Designing a minibinder against a DUF5675 domain-containing protein

The target is a DUF5675 domain-containing protein from Gammaproteobacteria, possibly one domain of a longer chain. Its binding site is a largely hydrophobic patch of strands and loops.

Target sequence: MVELERWAYTPVGVFGTLRIGRWSCYTVERPWAGNRPNVSCIPEGVYPLRMRRSGVVTRSTGGEYQEGWEVCDVPGRTFIMLHPANTMDDLEGCIGPGEDIGVVRGKWSVTHSRAAFRELMDQLDERDEWTLDIRPFRVQWP

Starting binder, 71 residues: KENPFVKILIKLFKEPQLNLDDKESIEKMIKAVEKEEKKLKEKKNKSEEEKKLLKFLGDFKKQLEEFLKEV

Here is the predicted structure of the unmutated complex.
């Protein structure tokens, strides 16, 4: 089970903590915009994770990886990936991991995203079955 | 070893919350940001991250003030 707790919904990003057993990192996603493709983060829920080939994973890792974990069965969404990203502007609904929170290019961000992504990939053995549980929203944002 | 950005993000956005179509909501957030700015400005010895946070809070407040003009 992979757990995502979103603890800040802001106009410059949704920030959370991703947890796999004792390992964790921070995350950034786009603001909630009604699950609109390419604009919104995805809804809260429980989704299967499946390994797949991904152009965005390849580009965002500088070719270090060609595959990553897709968040599957999201209503109205496709190709939602976990991949390196610093700010909401690097995402179109995907989830960007980071080792810390800071400021990149004038926006609240996650930092050291490629390092966090490497660690995340090490946690998720592709021979096992994984699910992502995006926990209920603590803070209401219109 | 707590990240001050995490601390402030949780504090500012934990409860009912910024609605960019609502003047009162924007005004409440500006006041919350000003309160945190004041605390940091009064702190005698700031880490480099706290200095960055103080600058960012000022920039965020300016952004909120711009949104307020449009409502």
């Amino acid at each position: 089970m992979v757990e995502l707790e979103r603890w800040a919904y802001t106009p410059v990003g949704v920030f959370g903590t991703l947890r796999i057993g004792r390992w964790s990192c921070y995350t950034v996603e786009r603001p909630w915009a009604g699950n609109r493709p390419n604009v919104s983060c995805i809804p809260e829920g429980v989704y299967p994770l499946r390994m797949r080939r991904s152009g965005v994973v390849t580009r965002s890792t500088g070719g270090e990886y060609q595959e990553g974990w897709e968040v599957c069965d999201v209503p109205g969404r496709t190709f939602i990936m976990l991949h390196p990203a610093n700010t909401m502007d690097d995402l179109e609904g995907c989830i960007g991991p980071g080792e810390d929170i800071g400021v990149v290019r004038g926006k609240w961000s996650v930092t050291h995203s490629r390092a966090a992504f490497r660690e995340l990939m090490d946690q998720l053995d592709e021979r096992d079955e994984w699910t992502l549980d995006i926990r209920p929203f603590r803070v209401q944002w219109p | 070893k707590e990240n001050p950005f995490v601390k402030i993000l949780i504090k500012l956005f934990k409860e009912p919350q910024l609605n960019l179509d609502d003047k009162e909501s924007i005004e409440k957030m500006i006041k919350a940001v000003e309160k945190e700015e004041k605390k940091l400005k009064e702190k005698k010895n700031k880490s480099e991250e706290e200095k960055k946070l103080l600058k960012f809070l000022g920039d965020f407040k300016k952004q909120l003030e711009e949104f307020l003009k449009e409502v």

The binder's first and third helices lie against a surface that includes target Trp7, Pro11, Ile101 and Trp108. Each step edits the running best binder, initially this starting design. All structures and effects on binding come from computer predictions, and none was measured.

1. Binder Phe13 rests on target Ala8, Thr10, Pro11 and Trp108, binder Leu18 touches target Pro11, and binder Asn19 has no lasting contact. What does Phe13Asn/Leu18Ile/Asn19Ile do? It is predicted to be very damaging, and the variant cannot be placed reliably on the target. A small polar amide is probably a poor substitute for a ring in this hydrophobic spot, though the loop edits may contribute.

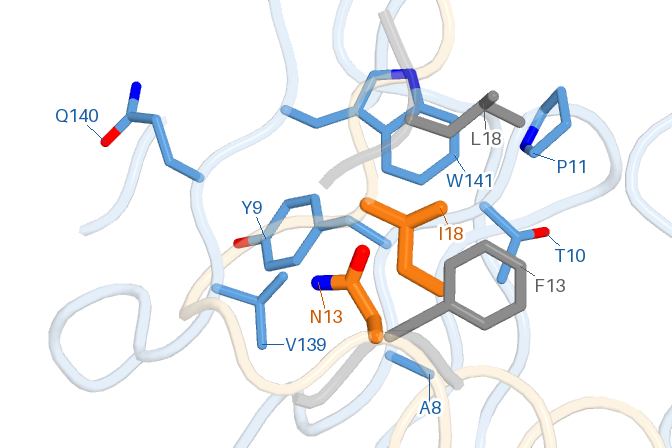
Phe13Asn/Leu18Ile overlaid on the earlier pose, with old side chains gray, new ones orange and target residues, including Ala8 and Pro11, blue. The close-ups each come from a single predicted structure, whose polar contacts are dashed; the discussion ignores those that don't recur across predictions.

2. What follows from Phe5Asn/Ile10Lys/Phe13Arg/Gln63Glu? Besides binder Phe13, this replaces Phe5, which covers target Ile101, Gly102, Val103 and Trp108; Ile10, which meets target Trp7; and Gln63, which grazes target Val12. Predicted affinity decreases sharply, and no clear binding arrangement emerges. The likely cost is placing polar and charged groups, which prefer water, against a nonpolar surface.

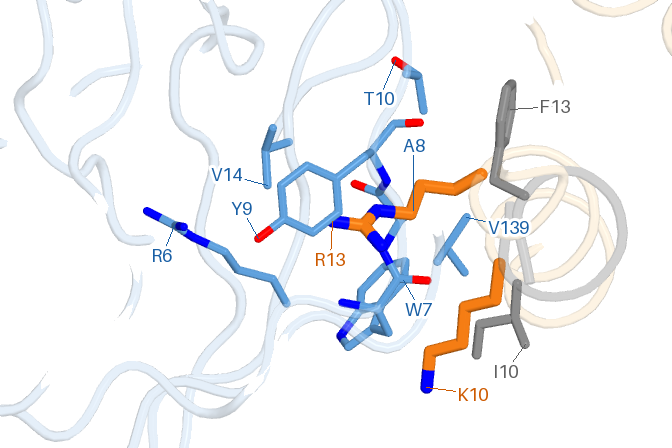
Phe13Arg/Ile10Lys overlaid on the earlier pose, near target Trp7, Ala8 and Thr10.

3. Binder Val6 nestles among target Trp7, Tyr26 and Ile101, next to binder Phe5, while binder Glu15 brushes target Val139. How does Phe5Tyr/Val6Asn/Glu15Leu fare? The variant is predicted to bind more weakly, with its position uncertain. Tyrosine preserves an aromatic ring, so suspicion falls more on the asparagine, which brings an amide into hydrophobic surroundings.

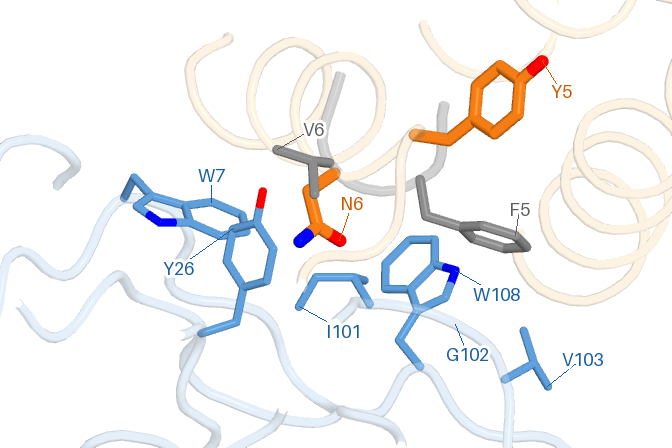
Phe5Tyr/Val6Asn overlaid on the earlier pose, beside target Trp7, Tyr26 and Ile101.

4. What happens with Ile10Trp/Leu18Arg/Asn19Gln, given that the isoleucine touches target Trp7, the leucine touches target Pro11 and the asparagine has no regular partner? These edits are expected to hurt, and the new contacts cannot be read reliably. Tryptophan may be too bulky here, or arginine may suit the proline surface poorly.

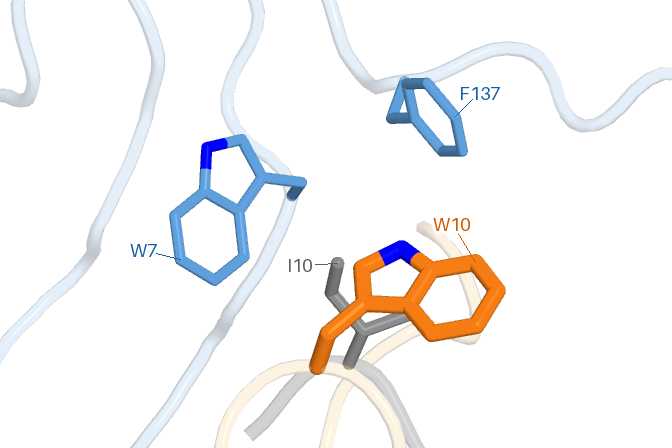
Ile10Trp with target Trp7 and Phe137.

5. What is the effect of Phe13Leu/Gln17Glu/Leu20Trp/Phe56Leu? Along with binder Phe13, it changes Gln17 and Leu20, which skim target Trp141 and Pro11 respectively, and Phe56, which lies on target Val103, Lys107 and Trp108. The set is predicted to be tolerated, but is not carried forward. The binder shifts: its Leu13 keeps only target Ala8, and its Leu56 makes little contact. Its Trp20 covers target Thr10, Pro11 and Trp108 and hydrogen-bonds to the backbone of target Tyr9, plausibly making up for the ring lost at position 13.

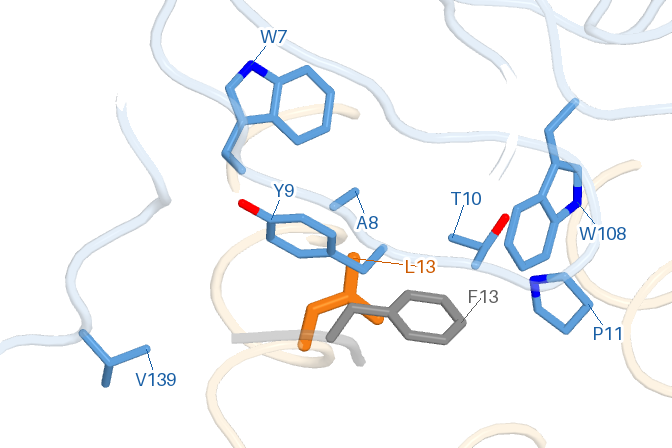
Phe13Leu among target Ala8, Thr10, Pro11 and Trp108.

6. Binder Phe5, Val6 and Phe13 line the first helix's contact face, and Leu20 sits at the edge of target Pro11. How does the all-hydrophobic set Phe5Leu/Val6Leu/Phe13Trp/Leu20Val compare? It is predicted to bind much more weakly and finds no dependable pose. This suggests that shape matters as well as hydrophobicity, although no single edit can be blamed.

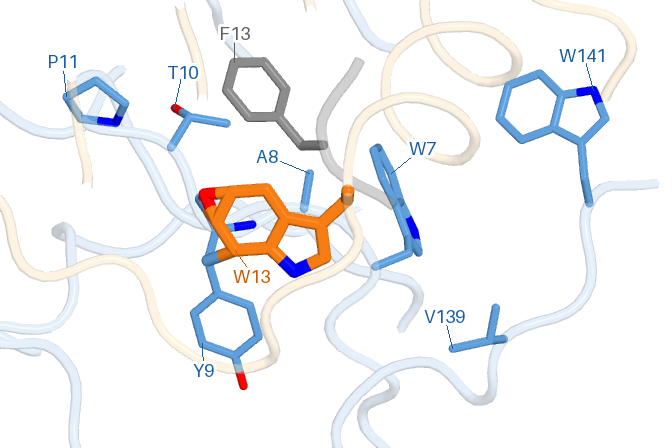
Phe13Trp beside target Ala8, Tyr9, Thr10 and Pro11.

7. Binder Leu9 sits against target Trp7, Phe15 and Trp108. What does Phe5Tyr/Leu9Met/Leu18Pro do, changing it along with the residues over target Ile101 and Pro11? Predicted affinity is about unchanged, so the starting design stays. The flexible methionine also reaches target Ala8, but the tyrosine loses target Ile101, the proline leaves target Pro11, and binder Phe60 loses target Trp108. Gains and losses may cancel.

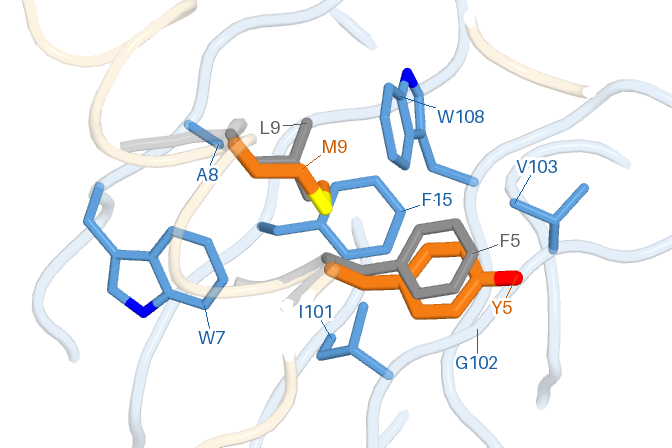
Leu9Met/Phe5Tyr with target Trp7, Ala8, Phe15 and Trp108.

8. Binder Phe60 touches target Pro11 and Trp108, and binder Phe13 and Phe56 also meet that tryptophan. What comes of Phe13Asn/Phe56Trp/Phe60Leu? The combination is expected to hurt greatly, leaving no trustworthy picture of the complex. It shares Phe13Asn with step 1, which strengthens the case against a polar residue there without isolating it.

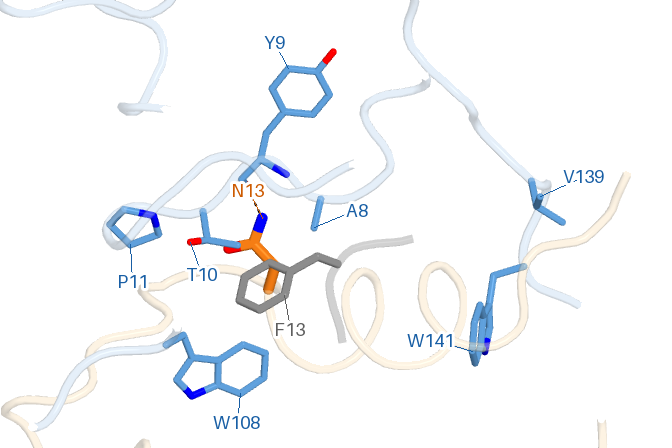
Phe13Asn near target Ala8, Thr10, Pro11 and Trp108.

9. How does Phe5Gly/Val6Ile/Lys14Val fare, when the phenylalanine and original valine both press on target Ile101 and the lysine only grazes target Val139? Predicted affinity decreases steeply, and the binder's placement is unresolved. Glycine removes the ring's whole packing surface and tends to destabilize helices, either of which could explain the loss.

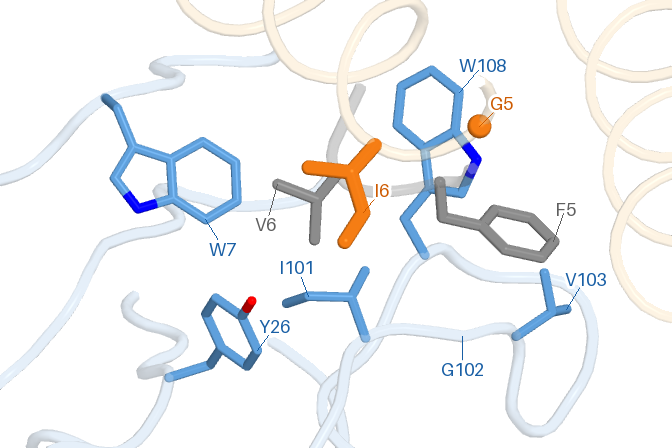
Phe5Gly/Val6Ile overlaid on the earlier pose, by target Tyr26, Ile101 and Val103.

10. What about Phe5Tyr/Gln17His/Asn19Asp/Gln63Glu? Of the replaced residues, only binder Phe5 is well engaged, while the glutamines lightly touch target Trp141 and Val12. The set is predicted to be damaging, with no reliable pose. Since Phe5Tyr is tolerated in step 7, the other edits may be responsible, perhaps through added negative charge, but their sparse contacts do not explain it.

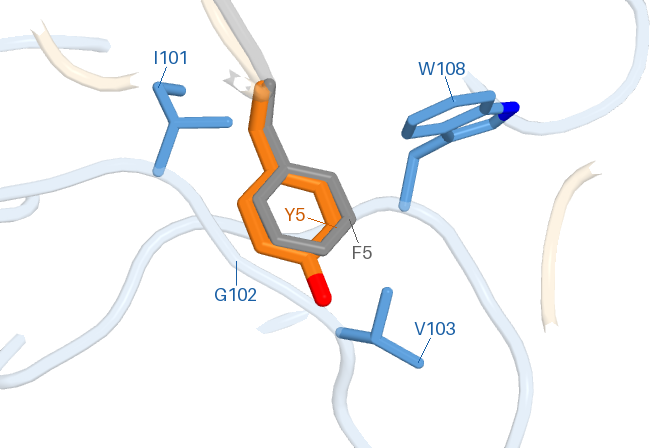
Phe5Tyr with target Ile101, Gly102, Val103 and Trp108.

11. Binder Val6 faces target Trp7, Tyr26 and Ile101, and binder Phe60 faces target Pro11 and Trp108. What results from Val6Leu/Asn19Met/Phe60Ile? The variant is predicted to bind far more weakly, and its contacts are uncertain. As in step 6, leucine may be too long for the space valine occupies, though the other edits cloud that reading.

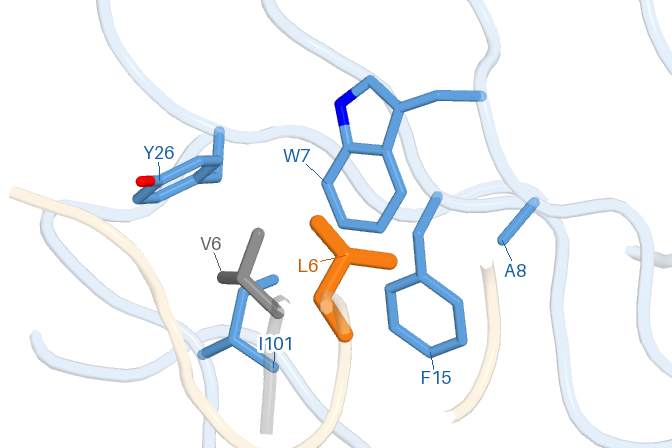
Val6Leu overlaid on the earlier pose, among target Trp7, Tyr26 and Ile101.

12. Binder Asn3 hydrogen-bonds to target Asp100 and the backbone of target Ile101. What does Asn3Lys/Phe5Met/Leu9Ala/Phe13Tyr do, changing it together with first-helix residues that touch target Trp108? It is predicted to be severely damaging and yields no convincing complex. Alanine probably leaves a gap between the target's aromatic rings, while lysine may fail to reproduce the asparagine's hydrogen bonds.

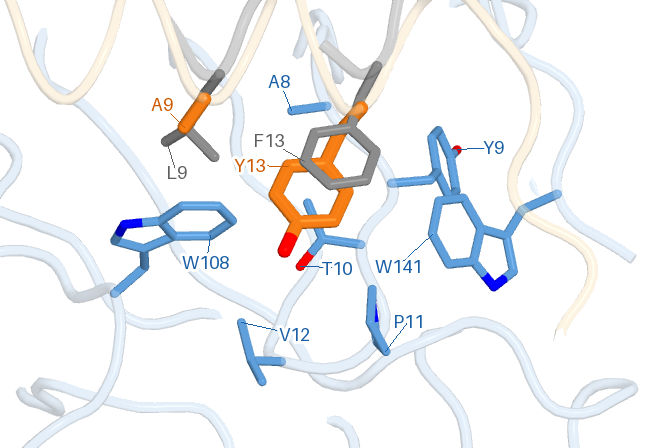
Phe13Tyr/Leu9Ala overlaid on the earlier pose, near target Ala8, Pro11 and Trp108.

13. What is the effect of Asn3His/Gln17Tyr/Phe60Gly, which replaces the amide bonded to target Asp100 and Ile101, a glutamine skimming target Trp141, and the ring on target Pro11 and Trp108? Predicted affinity increases greatly, and this becomes the running best. The histidine keeps a hydrogen bond to target Asp100 and leans on target Tyr26. The tyrosine has no stable partner, and the glycine hardly reaches target Trp108. The binder shifts, so that its Phe13 forms a backbone-to-backbone hydrogen bond with target Tyr9, its Pro16 meets that same residue, and its Met29 meets target Pro11. In exchange, binder Phe5 leaves target Val103 and Trp108, and binder Leu9 leaves target Phe15. Removing the bulky ring may let the binder settle differently, but the credit belongs to the edits jointly.

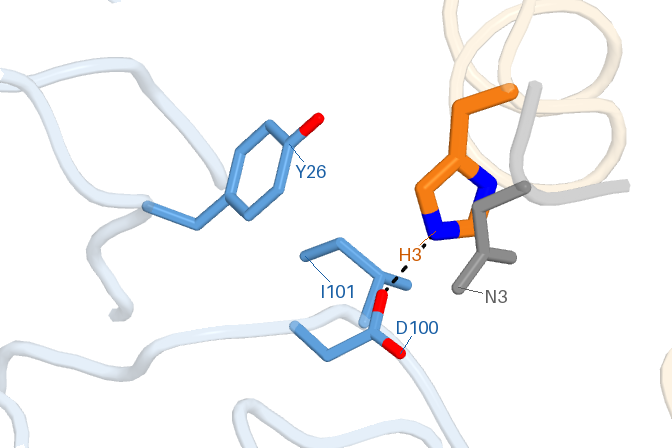
Asn3His with target Tyr26, Asp100 and Ile101.

14. In the new running best, binder His3 and Val6 both touch target Tyr26, binder Leu20 meets target Pro11, and binder Phe56 spans target Ile101, Gly102, Val103 and Trp108. How does His3Lys/Val6Ala/Leu20Ala/Phe56Leu compare? It is expected to hurt badly. The lysine bonds through the backbone to target Tyr26 but loses the hydrogen bond to target Asp100. Binder Ala6 and Leu56 both lose target Ile101, and binder Ala20 loses target Pro11. The smaller side chains probably leave the interface underfilled.

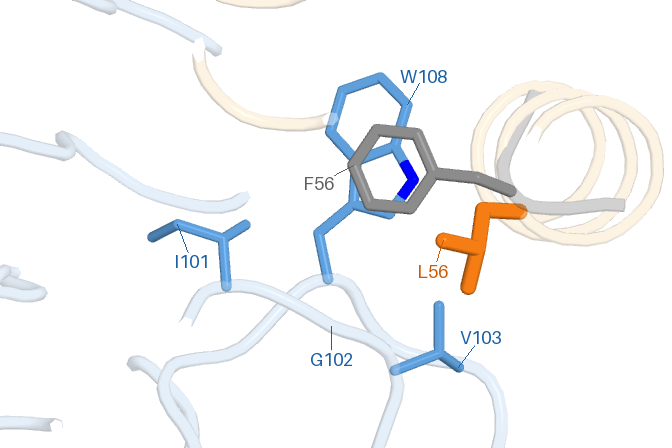
Phe56Leu beside target Ile101, Gly102, Val103 and Trp108.

15. Binder Leu9 now touches target Trp7 and Trp108, while binder Glu66 and Glu70 make no lasting contact. What does Leu9Met/Glu66Asp/Glu70Lys do? It is predicted to be tolerated, with no real gain, and is not kept. Methionine adds target Ala8 and Phe15, but binder Phe13 loses some packing against target Tyr9, which may offset that reach.

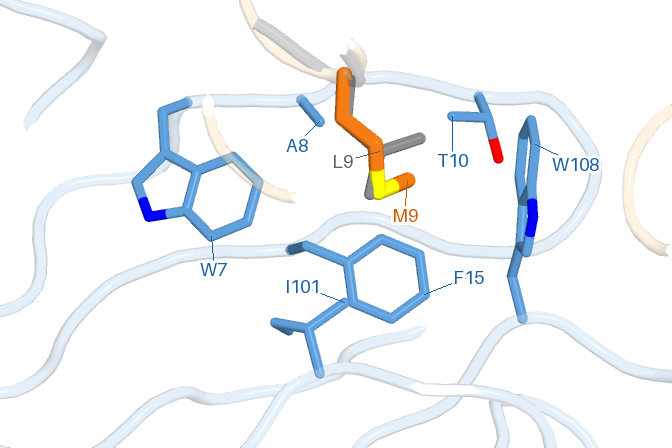
Leu9Met among target Trp7, Ala8, Phe15 and Trp108.

16. What follows from His3Tyr/Glu15Asp/Tyr17Asp/Leu64Glu? Binder His3 bonds to target Asp100, binder Glu15 brushes target Tyr9, binder Tyr17 is unengaged, and binder Leu64 lies on target Pro11, Val12 and Trp108. The variant is predicted to bind much more weakly, in a different orientation. The new tyrosine moves to target Val12, and the new glutamate forms a salt bridge with target Arg138 and a hydrogen bond with target Trp141. These polar links apparently cannot repay the loss of the original contacts.

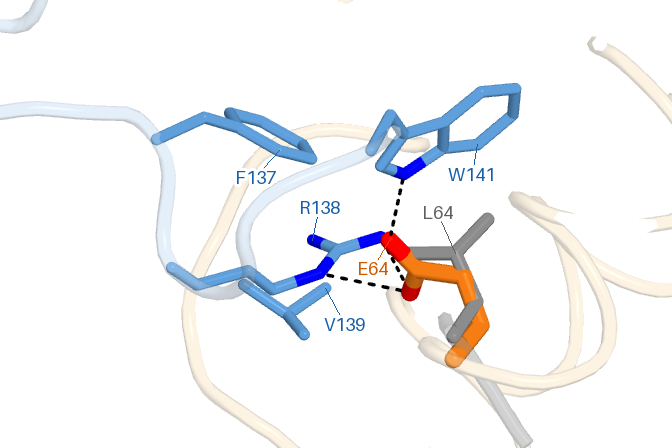
Leu64Glu near target Arg138 and Trp141, with the old binder overlaid on the new pose.

17. How does Lys7Leu/Leu9Ile/Asp59Tyr/Leu64Phe fare, when the lysine has no steady partner, the aspartate touches target Val103, and both replaced leucines meet target Trp108? Predicted affinity decreases markedly. Binder Ile9 and Phe64 keep their predecessors' partners, and binder Tyr59 adds target Gly106. However, binder Phe13 trades its backbone hydrogen bond and packing with target Tyr9 for contact with target Pro11, and binder Phe67 loses target Val12. Altered branching and bulk may push the backbones out of alignment.

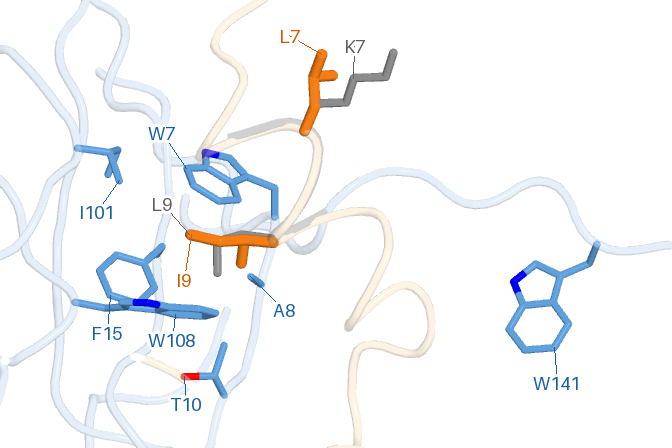
Leu9Ile/Lys7Leu with target Trp7, Phe15 and Trp108.

18. What comes of Leu9Met/Lys14Ser/Leu18Pro/Asp59Val? Binder Leu9 touches target Trp7 and Trp108, binder Lys14 touches target Phe137, binder Leu18 has no regular partner, and binder Asp59 touches target Val103. The set is predicted to be advantageous and becomes the running best. Methionine again adds target Ala8 and Phe15, serine keeps target Phe137, and proline meets target Tyr9. Valine spreads over target Val103, Gly106, Lys107 and Trp108. Binder Tyr17 now hydrogen-bonds to target Arg6 and rests on target Tyr9, although binder Leu64 and Phe67 lose target Val12. Since the sets with Leu9Met in steps 7 and 15 bring no gain, the benefit may come from the nonpolar valine or a better-positioned loop.

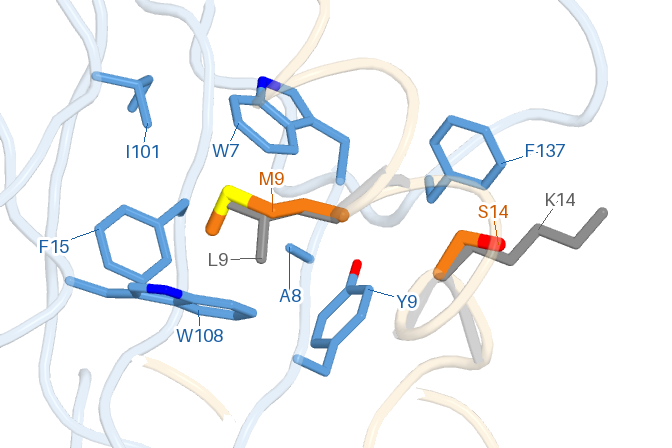
Leu9Met/Lys14Ser with target Trp7, Phe15, Trp108 and Phe137.

19. Binder Val6 still fits among target Trp7, Tyr26 and Ile101, binder Ile10 touches target Trp7 and Phe137, and binder Gly60 just reaches target Trp108. What does Val6Leu/Ile10Val/Gly60Tyr do? It is predicted to be highly damaging, with no credible pose. Leucine at position 6 again accompanies a large loss, and a ring at position 60 may crowd the shifted interface, but these causes cannot be separated.

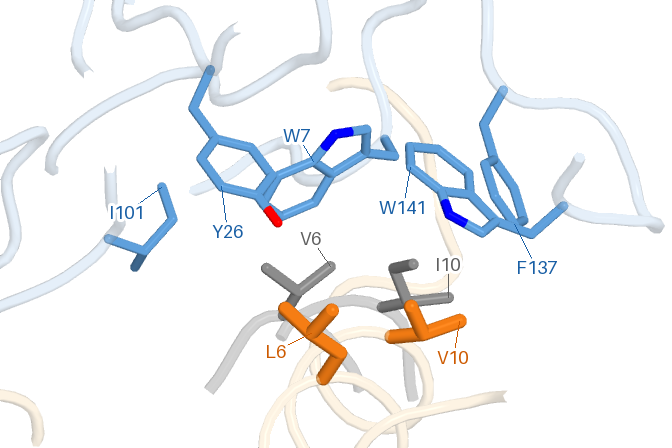
Ile10Val/Val6Leu overlaid on the earlier pose, near target Trp7, Tyr26 and Phe137.

The overall best is the design from step 18, which is predicted to bind far more tightly than the start and has a confidently modelled interface. It carries Asn3His/Gln17Tyr/Phe60Gly and Leu9Met/Lys14Ser/Leu18Pro/Asp59Val.

Final sequence: KEHPFVKIMIKLFSEPYPNLDDKESIEKMIKAVEKEEKKLKEKKNKSEEEKKLLKFLGVGKKQLEEFLKEV

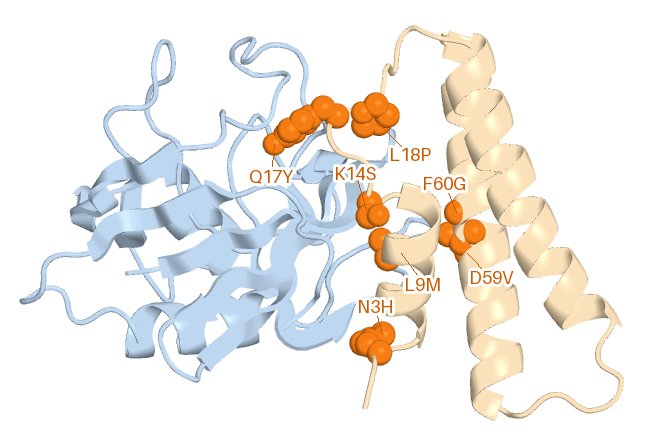
The final complex, with the target pale blue, the binder pale orange and side chains that differ from the start as orange spheres.

The predictions favor a closely fitted hydrophobic face on the binder's first helix: a ring at position 5 over target Ile101, with compact Val6, Leu9 or Met9, and Ile10 around target Trp7. Binder Phe13 covers target Ala8, Thr10 and Trp108 while its backbone pairs with target Tyr9. At one end of this helix, binder His3 combines ring packing with a hydrogen bond to target Asp100. At the other, binder Pro16, Tyr17 and Pro18 gather around target Tyr9, and the binder's tyrosine hydrogen-bonds to target Arg6 and Glu44.

On the third helix, they favor binder Phe56 and Val59 against target Val103 and Trp108, glycine at position 60, and binder Gln63 bonded to that tryptophan's backbone. Nonpolar binder residues 20, 29, 64 and 67 surround target Pro11. Because every step combines edits, these preferences are inferences. The predictions argue against polar or charged residues on the first helix's contact face, leucine at position 6, shrinking several packing residues together, and changes that cost the backbone hydrogen bond to target Tyr9.